The starting design is an antibody Fv modelled against a Staphylococcus N-acetyltransferase domain-containing protein, sitting on a largely helical patch with loops from both VH and VL in contact. Structures and outcomes alike come from prediction, and nothing here has been measured.

Target: MFEIVKNKDMLSECFYIRREVFVKEQGVPLENELDSFEEESIHIIGYDKNHVPFACARFRPYNNAAKVERVAILKPYRKDGYGKTMMHAIERFAKDKGYNQLVLNAQVQAQGFYEKLGYIQTGPVFIEENIDHIKMYKNI

Starting design: VH: QVQLQQSGGGLVQPGGSMKIFCAASGFNFKGLQIDWVRQSPEKGLEWVAEISAATAGGETYYAESVKGRFTITRDDSKSRMSLQMNSLRAEDTGIYYCSGATIYDAYWGQGTTVTVSS VL: DIQLTQTPLSLPVSLGDQASISCRSSQSISEDYGPFPPHWYLQKPGQSPKLLIYKVSERASGVPDRFSGSGSGTDFTLKISSVEAEDLGVYFCSQGVIFLTFGGGTKLEIK

A model of the two together, with the target as the first chain:
Amino acid sequence: MFEIVKNKDMLSECFYIRREVFVKEQGVPLENELDSFEEESIHIIGYDKNHVPFACARFRPYNNAAKVERVAILKPYRKDGYGKTMMHAIERFAKDKGYNQLVLNAQVQAQGFYEKLGYIQTGPVFIEENIDHIKMYKNI
Amino acid sequence: QVQLQQSGGGLVQPGGSMKIFCAASGFNFKGLQIDWVRQSPEKGLEWVAEISAATAGGETYYAESVKGRFTITRDDSKSRMSLQMNSLRAEDTGIYYCSGATIYDAYWGQGTTVTVSS
Amino acid sequence: DIQLTQTPLSLPVSLGDQASISCRSSQSISEDYGPFPPHWYLQKPGQSPKLLIYKVSERASGVPDRFSGSGSGTDFTLKISSVEAEDLGVYFCSQGVIFLTFGGGTKLEIK
Repeated sequence: MFEIVKNKDMLSECFYIRREVFVKEQGVPLENELDSFEEESIHIIGYDKNHVPFACARFRPYNNAAKVERVAILKPYRKDGYGKTMMHAIERFAKDKGYNQLVLNAQVQAQGFYEKLGYIQTGPVFIEENIDHIKMYKNI
Repeated sequence: QVQLQQSGGGLVQPGGSMKIFCAASGFNFKGLQIDWVRQSPEKGLEWVAEISAATAGGETYYAESVKGRFTITRDDSKSRMSLQMNSLRAEDTGIYYCSGATIYDAYWGQGTTVTVSS
Repeated sequence: DIQLTQTPLSLPVSLGDQASISCRSSQSISEDYGPFPPHWYLQKPGQSPKLLIYKVSERASGVPDRFSGSGSGTDFTLKISSVEAEDLGVYFCSQGVIFLTFGGGTKLEIK
């Protein structure tokens, strides 16, 4: 079940997931993980059936779209369709907030996942935090 | 209430091996990140090793001073973790604490003394 | 790794004095966005560290209101408004944003 973050405790759960995935697993430098967009972003948290936080993302205004960032799922949960369910929830939340388009910078190894969800590549591969990325969008 | 109970420890000669244990009660152990921290007069509190929550994948991380010699493991069915210490050196002497953390709290065991001496 | 520098190393006081202990981090730590901003511990002789302040400023259960924590960025402070005998011991700051690190400790002792 995916929810909009409503308080500091839920936000701390998002940061925990991001630390485990981006900093510890992927090696993103800590100084680059938190940024000035945290306050303007709508944060999303996912809980399993035992109310364990396992997935998070955020989205923020970006030109005329919502930019989806920090999409993370803890390693044991990376099967069974949770990623698809989370992206659908984000799309619904963004649409409820008045957005008609989502944009994201996908890690290249995840491009196929987003394509199956209807996202379309726009532009070339680029490097961020020593990881190859590609910009993608979806009209919602 | 989370409680961490430690066992093992004692005297060992340089080059020897030892295994120390930490058992948790009063908490969902699978959601607990566990760290070993040692204390000596020379270095104070020094992080040794971490094993992430089972819900985060149970990944292990080690301080540079112990990499290749120490192995941290967790047994979630027994709510227990252990630290296997091989090729022990005099500088590994100290009081070893297990420390359990959630997003909201931190807990410490009572400490286990490890003495590496001839 | 984030290094923590604690000052002073020794803090002699009289009972009833105010005490202030500083912890400085090598990198900025946001208390607003993470689960692991600096904590403060008290370690009495022969005991394990006990949590005193978590998340920079929140008192742990059972901690008297004479203890307060504050700070942001790289500078964090623990204050004791009126030192009591039971407050004596070694105080440590810690952080766990990536991996646990600790300050060098501050011994609070009677002059």

Numbering is sequential along each chain. Binder residues carry a VH or VL prefix, and unprefixed residues belong to the target.

CDR-H3 lies against Asp9, Glu13 and Tyr16, while CDR-H2 reaches Val52 and Leu74 and forms salt bridges with Lys24 and Lys75. CDR-L1 covers Phe15, Tyr16 and Leu34, and CDR-L3 meets Arg19, Val23 and Leu30. Each mutant is built on and compared with the reference, the best design so far.

## Charges in CDR-L1

What does VL S30R/Y33E do? Predicted affinity is lower. VL Arg30 makes fuller contact with Leu34, but VL Glu33 loses the tyrosine's contact with Leu11 and its hydrogen bond to Glu39. Putting a carboxylate near that acidic partner may contribute.

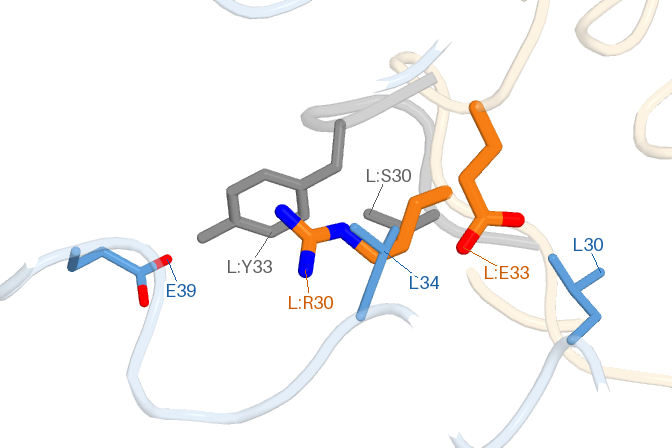
VL S30R/Y33E near Leu30, Leu34 and Glu39, with the old binder overlaid on the new pose, old side chains gray, new ones orange and target residues blue. These views use one predicted model apiece and draw its polar contacts as dashes; some don't hold up in repeat predictions, and the text doesn't count them.

## Serine and alanine in VH

How does VH G57S/Y104A fare? It is predicted to be severely damaging, and no reliable pose emerges. VH Gly57 only grazes Pro76, whereas VH Tyr104 rests on Asp9 and hydrogen-bonds to Glu13. Alanine has neither ring nor hydroxyl, though losing glycine's flexibility could also matter.

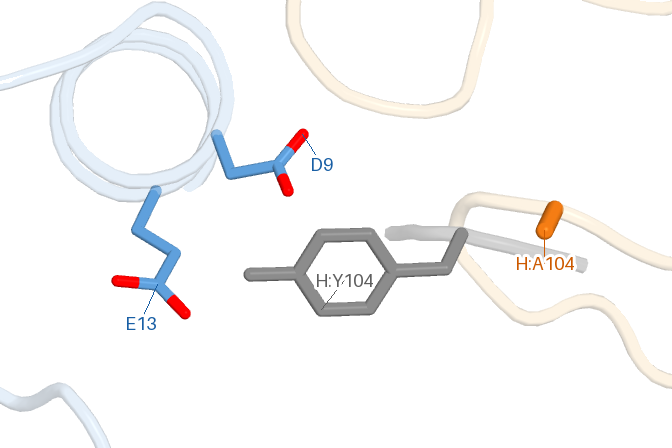
VH Y104A overlaid on the earlier pose, beside Asp9 and Glu13.

## Two neighbours in CDR-H1

What about VH K30L/G31E? Predicted affinity is higher, making this the new reference. Neither original residue has a steady target contact. VH Glu31 now reaches Val52, plausibly through side-chain carbons that glycine lacks. VH Leu30 still has no partner, but an indirect contribution remains possible.

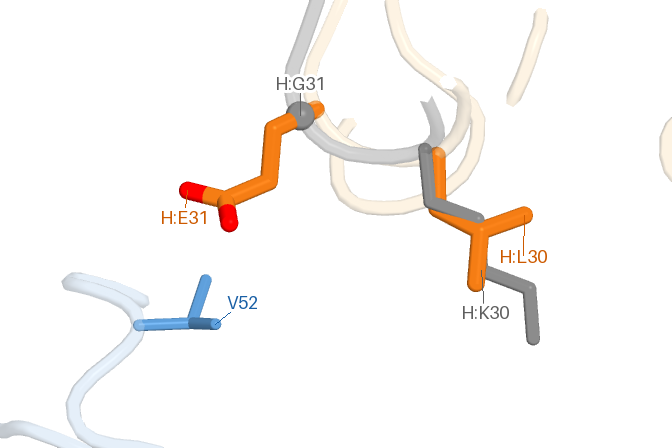
VH K30L/G31E with Val52.

## Proline and tyrosine

Does VH A56P with VL F99Y change the picture? Predicted affinity is much lower, and the binder cannot be placed with confidence. VH Ala56 nestles against Glu20 and Leu74, where proline could distort the loop. VL Phe99 only brushes Lys24, but its mutation may share the blame.

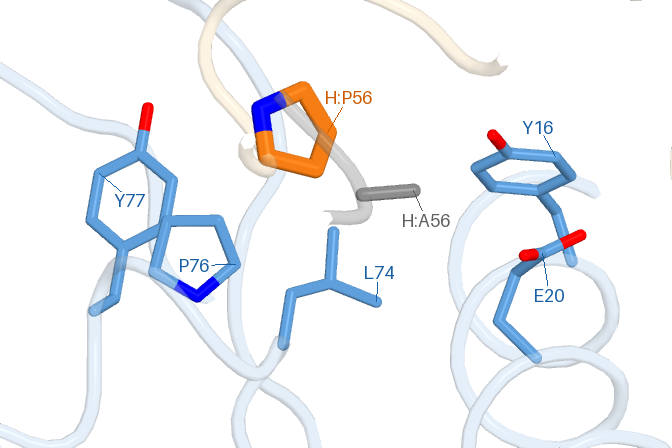
VH A56P among Tyr16, Glu20, Leu74, Pro76 and Tyr77.

## Both third loops

What follows from VH I103L with VL V97S? The pair is predicted to be highly damaging, leaving the pose uncertain. In the reference, VH Ile103 contacts Glu13 and Tyr16, while VL Val97 touches Leu30 and has a backbone hydrogen bond with Arg19. Leucine branches differently and serine offers less hydrophobic surface, so either might loosen the fit.

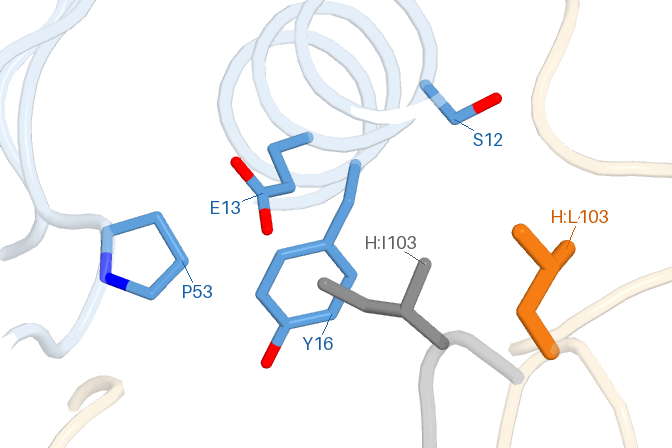
VH I103L overlaid on the earlier pose, near Glu13 and Tyr16.

## Threonine and leucine in VL

Where does VL F36T/I98L land? Its predicted affinity is far lower, with no dependable pose. VL Phe36 lies against Tyr16 and Arg19, and VL Ile98 meets Val23 and Leu30 while making a backbone hydrogen bond with Arg19. Removing the ring and reshaping the isoleucine could disturb the packing around that arginine.

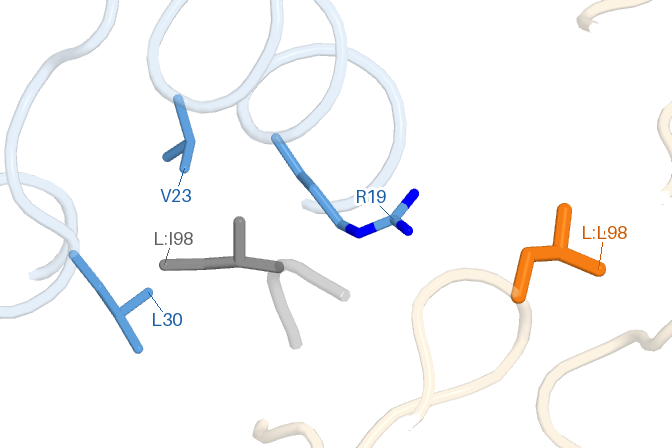
VL I98L overlaid on the earlier pose, with Arg19, Val23 and Leu30.

## Branched side chains in VH

How about VH T55I/I103L? This is predicted to be strongly damaging. VH Ile55 still touches Val52, but VH Leu103 keeps Tyr16 and loses Glu13. VH Ala56 also parts from Leu74 and VH Tyr104 from Asp9. VL Pro35 gains Tyr16, apparently too little to compensate.

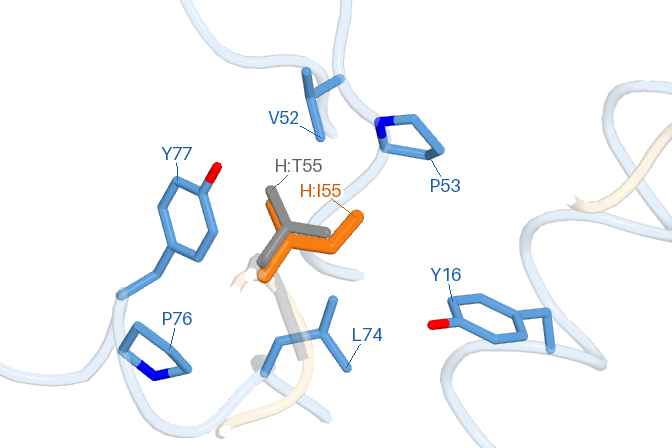
VH T55I near Tyr16, Val52, Leu74 and Tyr77.

## Larger residues in CDR-H2 and CDR-L3

What if VH T55I comes with VL I98Y? Predicted affinity is again much lower. VL Tyr98 retains Val23 and the backbone bond with Arg19 but loses Leu30. VH Ile55 keeps Val52, yet VH Ala56 loses Leu74 in both mutants carrying it, suggesting that the extra bulk shifts CDR-H2.

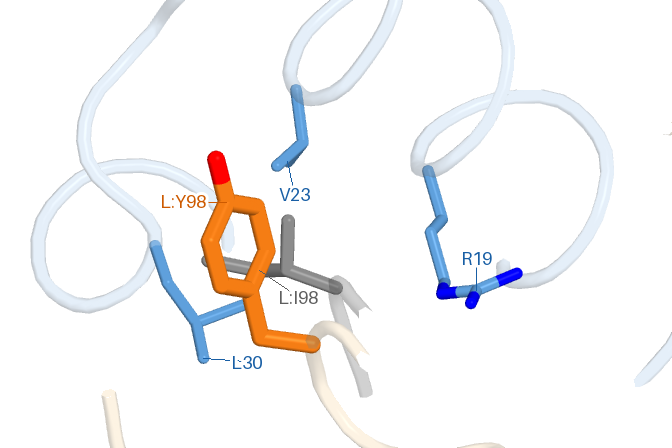
VL I98Y with Arg19, Val23 and Leu30.

## Isoleucine and threonine in VL

What comes of VL F36I/I98T? It is predicted to be very damaging, and the pose is unresolved. The ring facing Tyr16 and Arg19 is gone, and a smaller, polar residue replaces the isoleucine beside Val23 and Leu30. Both changes plausibly cost packing.

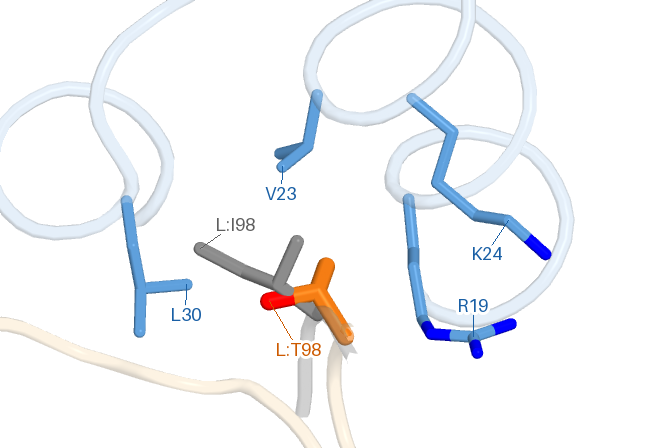
VL I98T overlaid on the earlier pose, near Arg19, Val23, Lys24 and Leu30.

## A charge reversal in CDR-H2

How does the design respond to VH S52T/E59K? Predicted affinity is far lower, and no convincing pose is found. VH Glu59 forms a salt bridge with Lys75, so lysine would probably turn attraction into repulsion. VH Ser52 skims Glu20, where threonine might add crowding.

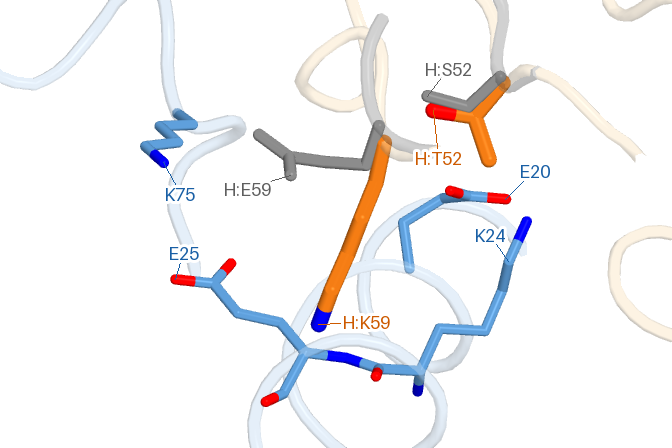
VH S52T/E59K overlaid on the earlier pose, with Glu20, Lys24, Glu25 and Lys75.

## Valine with asparagine

What does VH T55V with VL G96N bring? The combination is predicted to be damaging. Valine preserves threonine's shape and its Val52 contact but lacks the hydroxyl. VL Asn96 loses glycine's faint contact with Arg19, while VL Pro35 picks up Ser12. These small shifts offer no clear explanation.

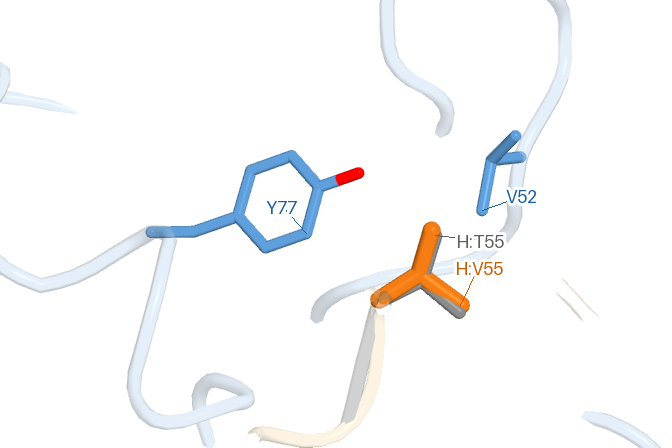
VH T55V beside Val52 and Tyr77.

## Valine with threonine

And VH T55V with VL G96T? Predicted affinity is lower here too. VH Val55 stays against Val52, VL Thr96 has no steady partner, and VL Ile98 gains Lys24. Both valine mutants remove the VH Thr55 hydroxyl and a flexible glycine, so either loss could be responsible.

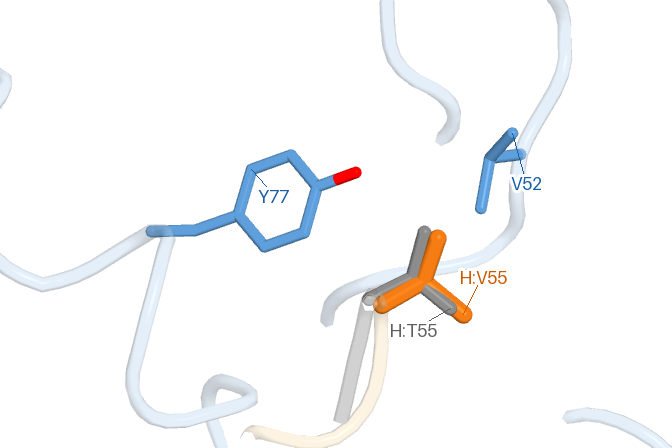
VH T55V in this pairing, with Val52 and Tyr77.

## Arginine and isoleucine in VL

What happens with VL Y33R/V97I? It is predicted to be severely damaging, with no trustworthy pose. In the current reference, VL Tyr33 contacts Phe15, Leu30 and Leu34 and hydrogen-bonds to target Glu33. Arginine may suit that mostly hydrophobic setting poorly, and enlarging VL Val97 could crowd Leu30.

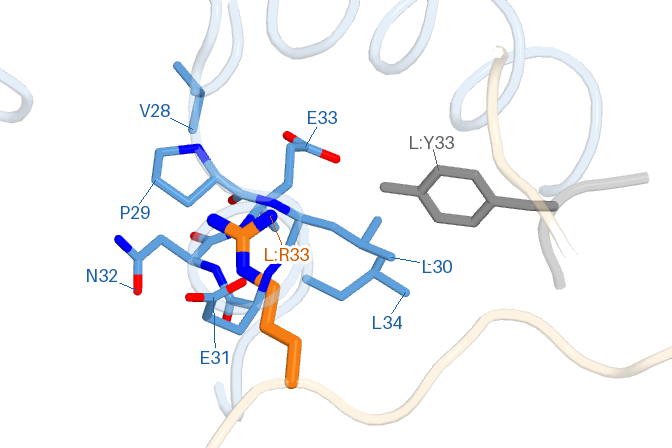
VL Y33R overlaid on the earlier pose, along the target stretch from Val28 to Leu34.

## Histidine and lysine

How does VH S52H with VL G34K compare? Predicted affinity is much lower, and the binder's placement is uncertain. VH Ser52 lightly touches Glu20, as VL Gly34 does Ser12. Such slight contact need not mean spare room, and the larger replacements may clash or bend their loops.

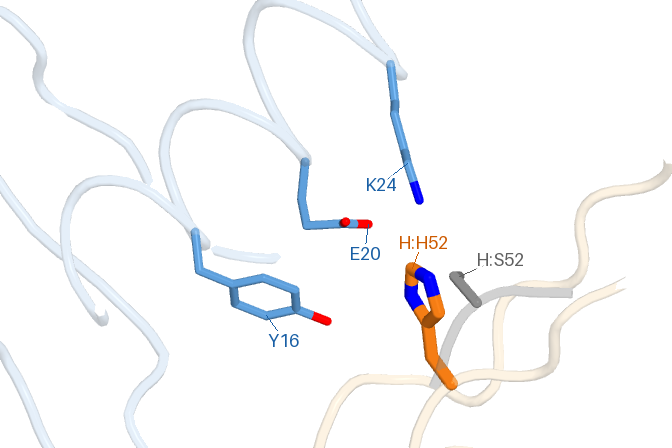
VH S52H near Tyr16, Glu20 and Lys24.

## Two isoleucines

Does VH A106I with VL V56I make a difference? It is predicted to be advantageous and becomes the reference. Neither position steadily contacts the target before or after. Elsewhere, VH Glu50 no longer sits close to the like-charged Glu20. Subtle loop repositioning may ease that repulsion, though the link is speculative.

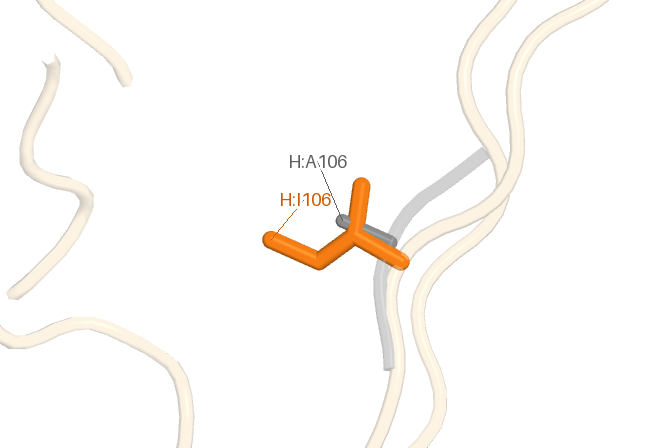
VH A106I, with no target residue near enough to draw.

## Adding a base, removing an acid

What is the effect of VH A101R with VL D32L? Predicted affinity is higher, and both mutations join the reference. VL Leu32 keeps aspartate's contact with Phe15, and a hydrophobic side chain probably suits that ring better. VH Arg101, like the alanine, has no steady contact, so any contribution is likely indirect. VL Ile2 gains Leu30 and VL Ile98 gains packing with Arg19 and Lys24, while VL Phe36 loses Arg19.

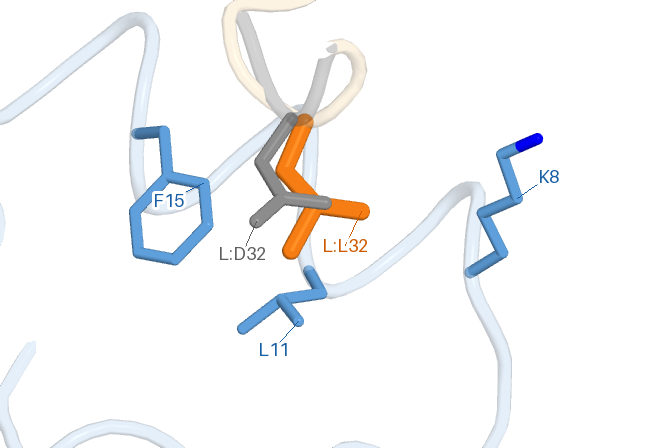
VL D32L with Lys8, Leu11 and Phe15.

## Methionine and isoleucine in CDR-L1

How does VL L32M/P35I turn out? It is predicted to be tolerated, with about the same modelled affinity, so the reference stays. VL Met32 keeps Phe15 and adds Glu38, and VL Ile35 grazes Ser12 and Arg19 where proline has no steady contact. The extra contacts bring no evident benefit.

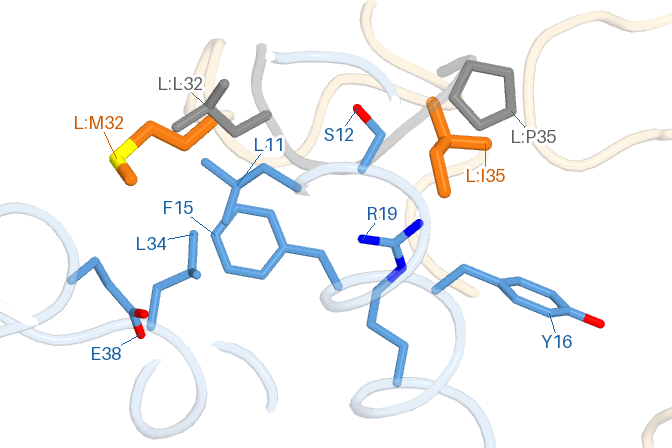
VL L32M/P35I near Ser12, Phe15, Arg19 and Glu38.

## What the predictions favor

The best design carries VH K30L/G31E/A101R/A106I and VL D32L/V56I. Its interface is confidently modelled, and its predicted affinity is far higher than the starting design's.

Final design: VH: QVQLQQSGGGLVQPGGSMKIFCAASGFNFLELQIDWVRQSPEKGLEWVAEISAATAGGETYYAESVKGRFTITRDDSKSRMSLQMNSLRAEDTGIYYCSGRTIYDIYWGQGTTVTVSS VL: DIQLTQTPLSLPVSLGDQASISCRSSQSISELYGPFPPHWYLQKPGQSPKLLIYKISERASGVPDRFSGSGSGTDFTLKISSVEAEDLGVYFCSQGVIFLTFGGGTKLEIK

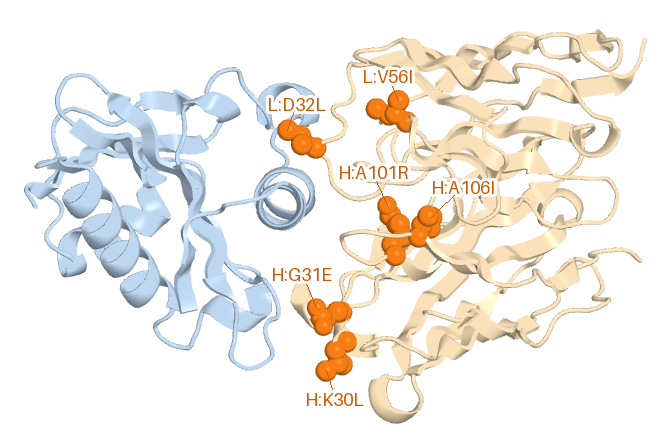
The final complex, with the target pale blue, the binder pale orange and side chains that differ from the start as orange spheres.

Because the mutations come in pairs, preferences at single positions are inferences. In VL, the predictions favor well-fitted hydrophobic and aromatic residues: VL Leu32 on Phe15, VL Tyr33 on Leu30 and Leu34, VL Val97 on Leu30, and VL Ile98 across Val23 and Leu30. Backbone hydrogen bonds with Arg19 accompany this packing.

In VH, they favor VH Ile103 against Tyr16, VH Tyr104 hydrogen-bonding to Glu13, and the acidic VH Glu50 and VH Glu59 opposite Lys24 and Lys75. VH Glu31 and VH Thr55 meet Val52, while the small VH Ala56 fits against Glu20 and Leu74.

They argue against removing interface aromatics, reversing a salt-bridge charge, reshaping the contacting isoleucines, or enlarging the small CDR-H2 residues and the glycines that skim the target. The predicted gains come from preserving that core while changing its rim and the positions behind it.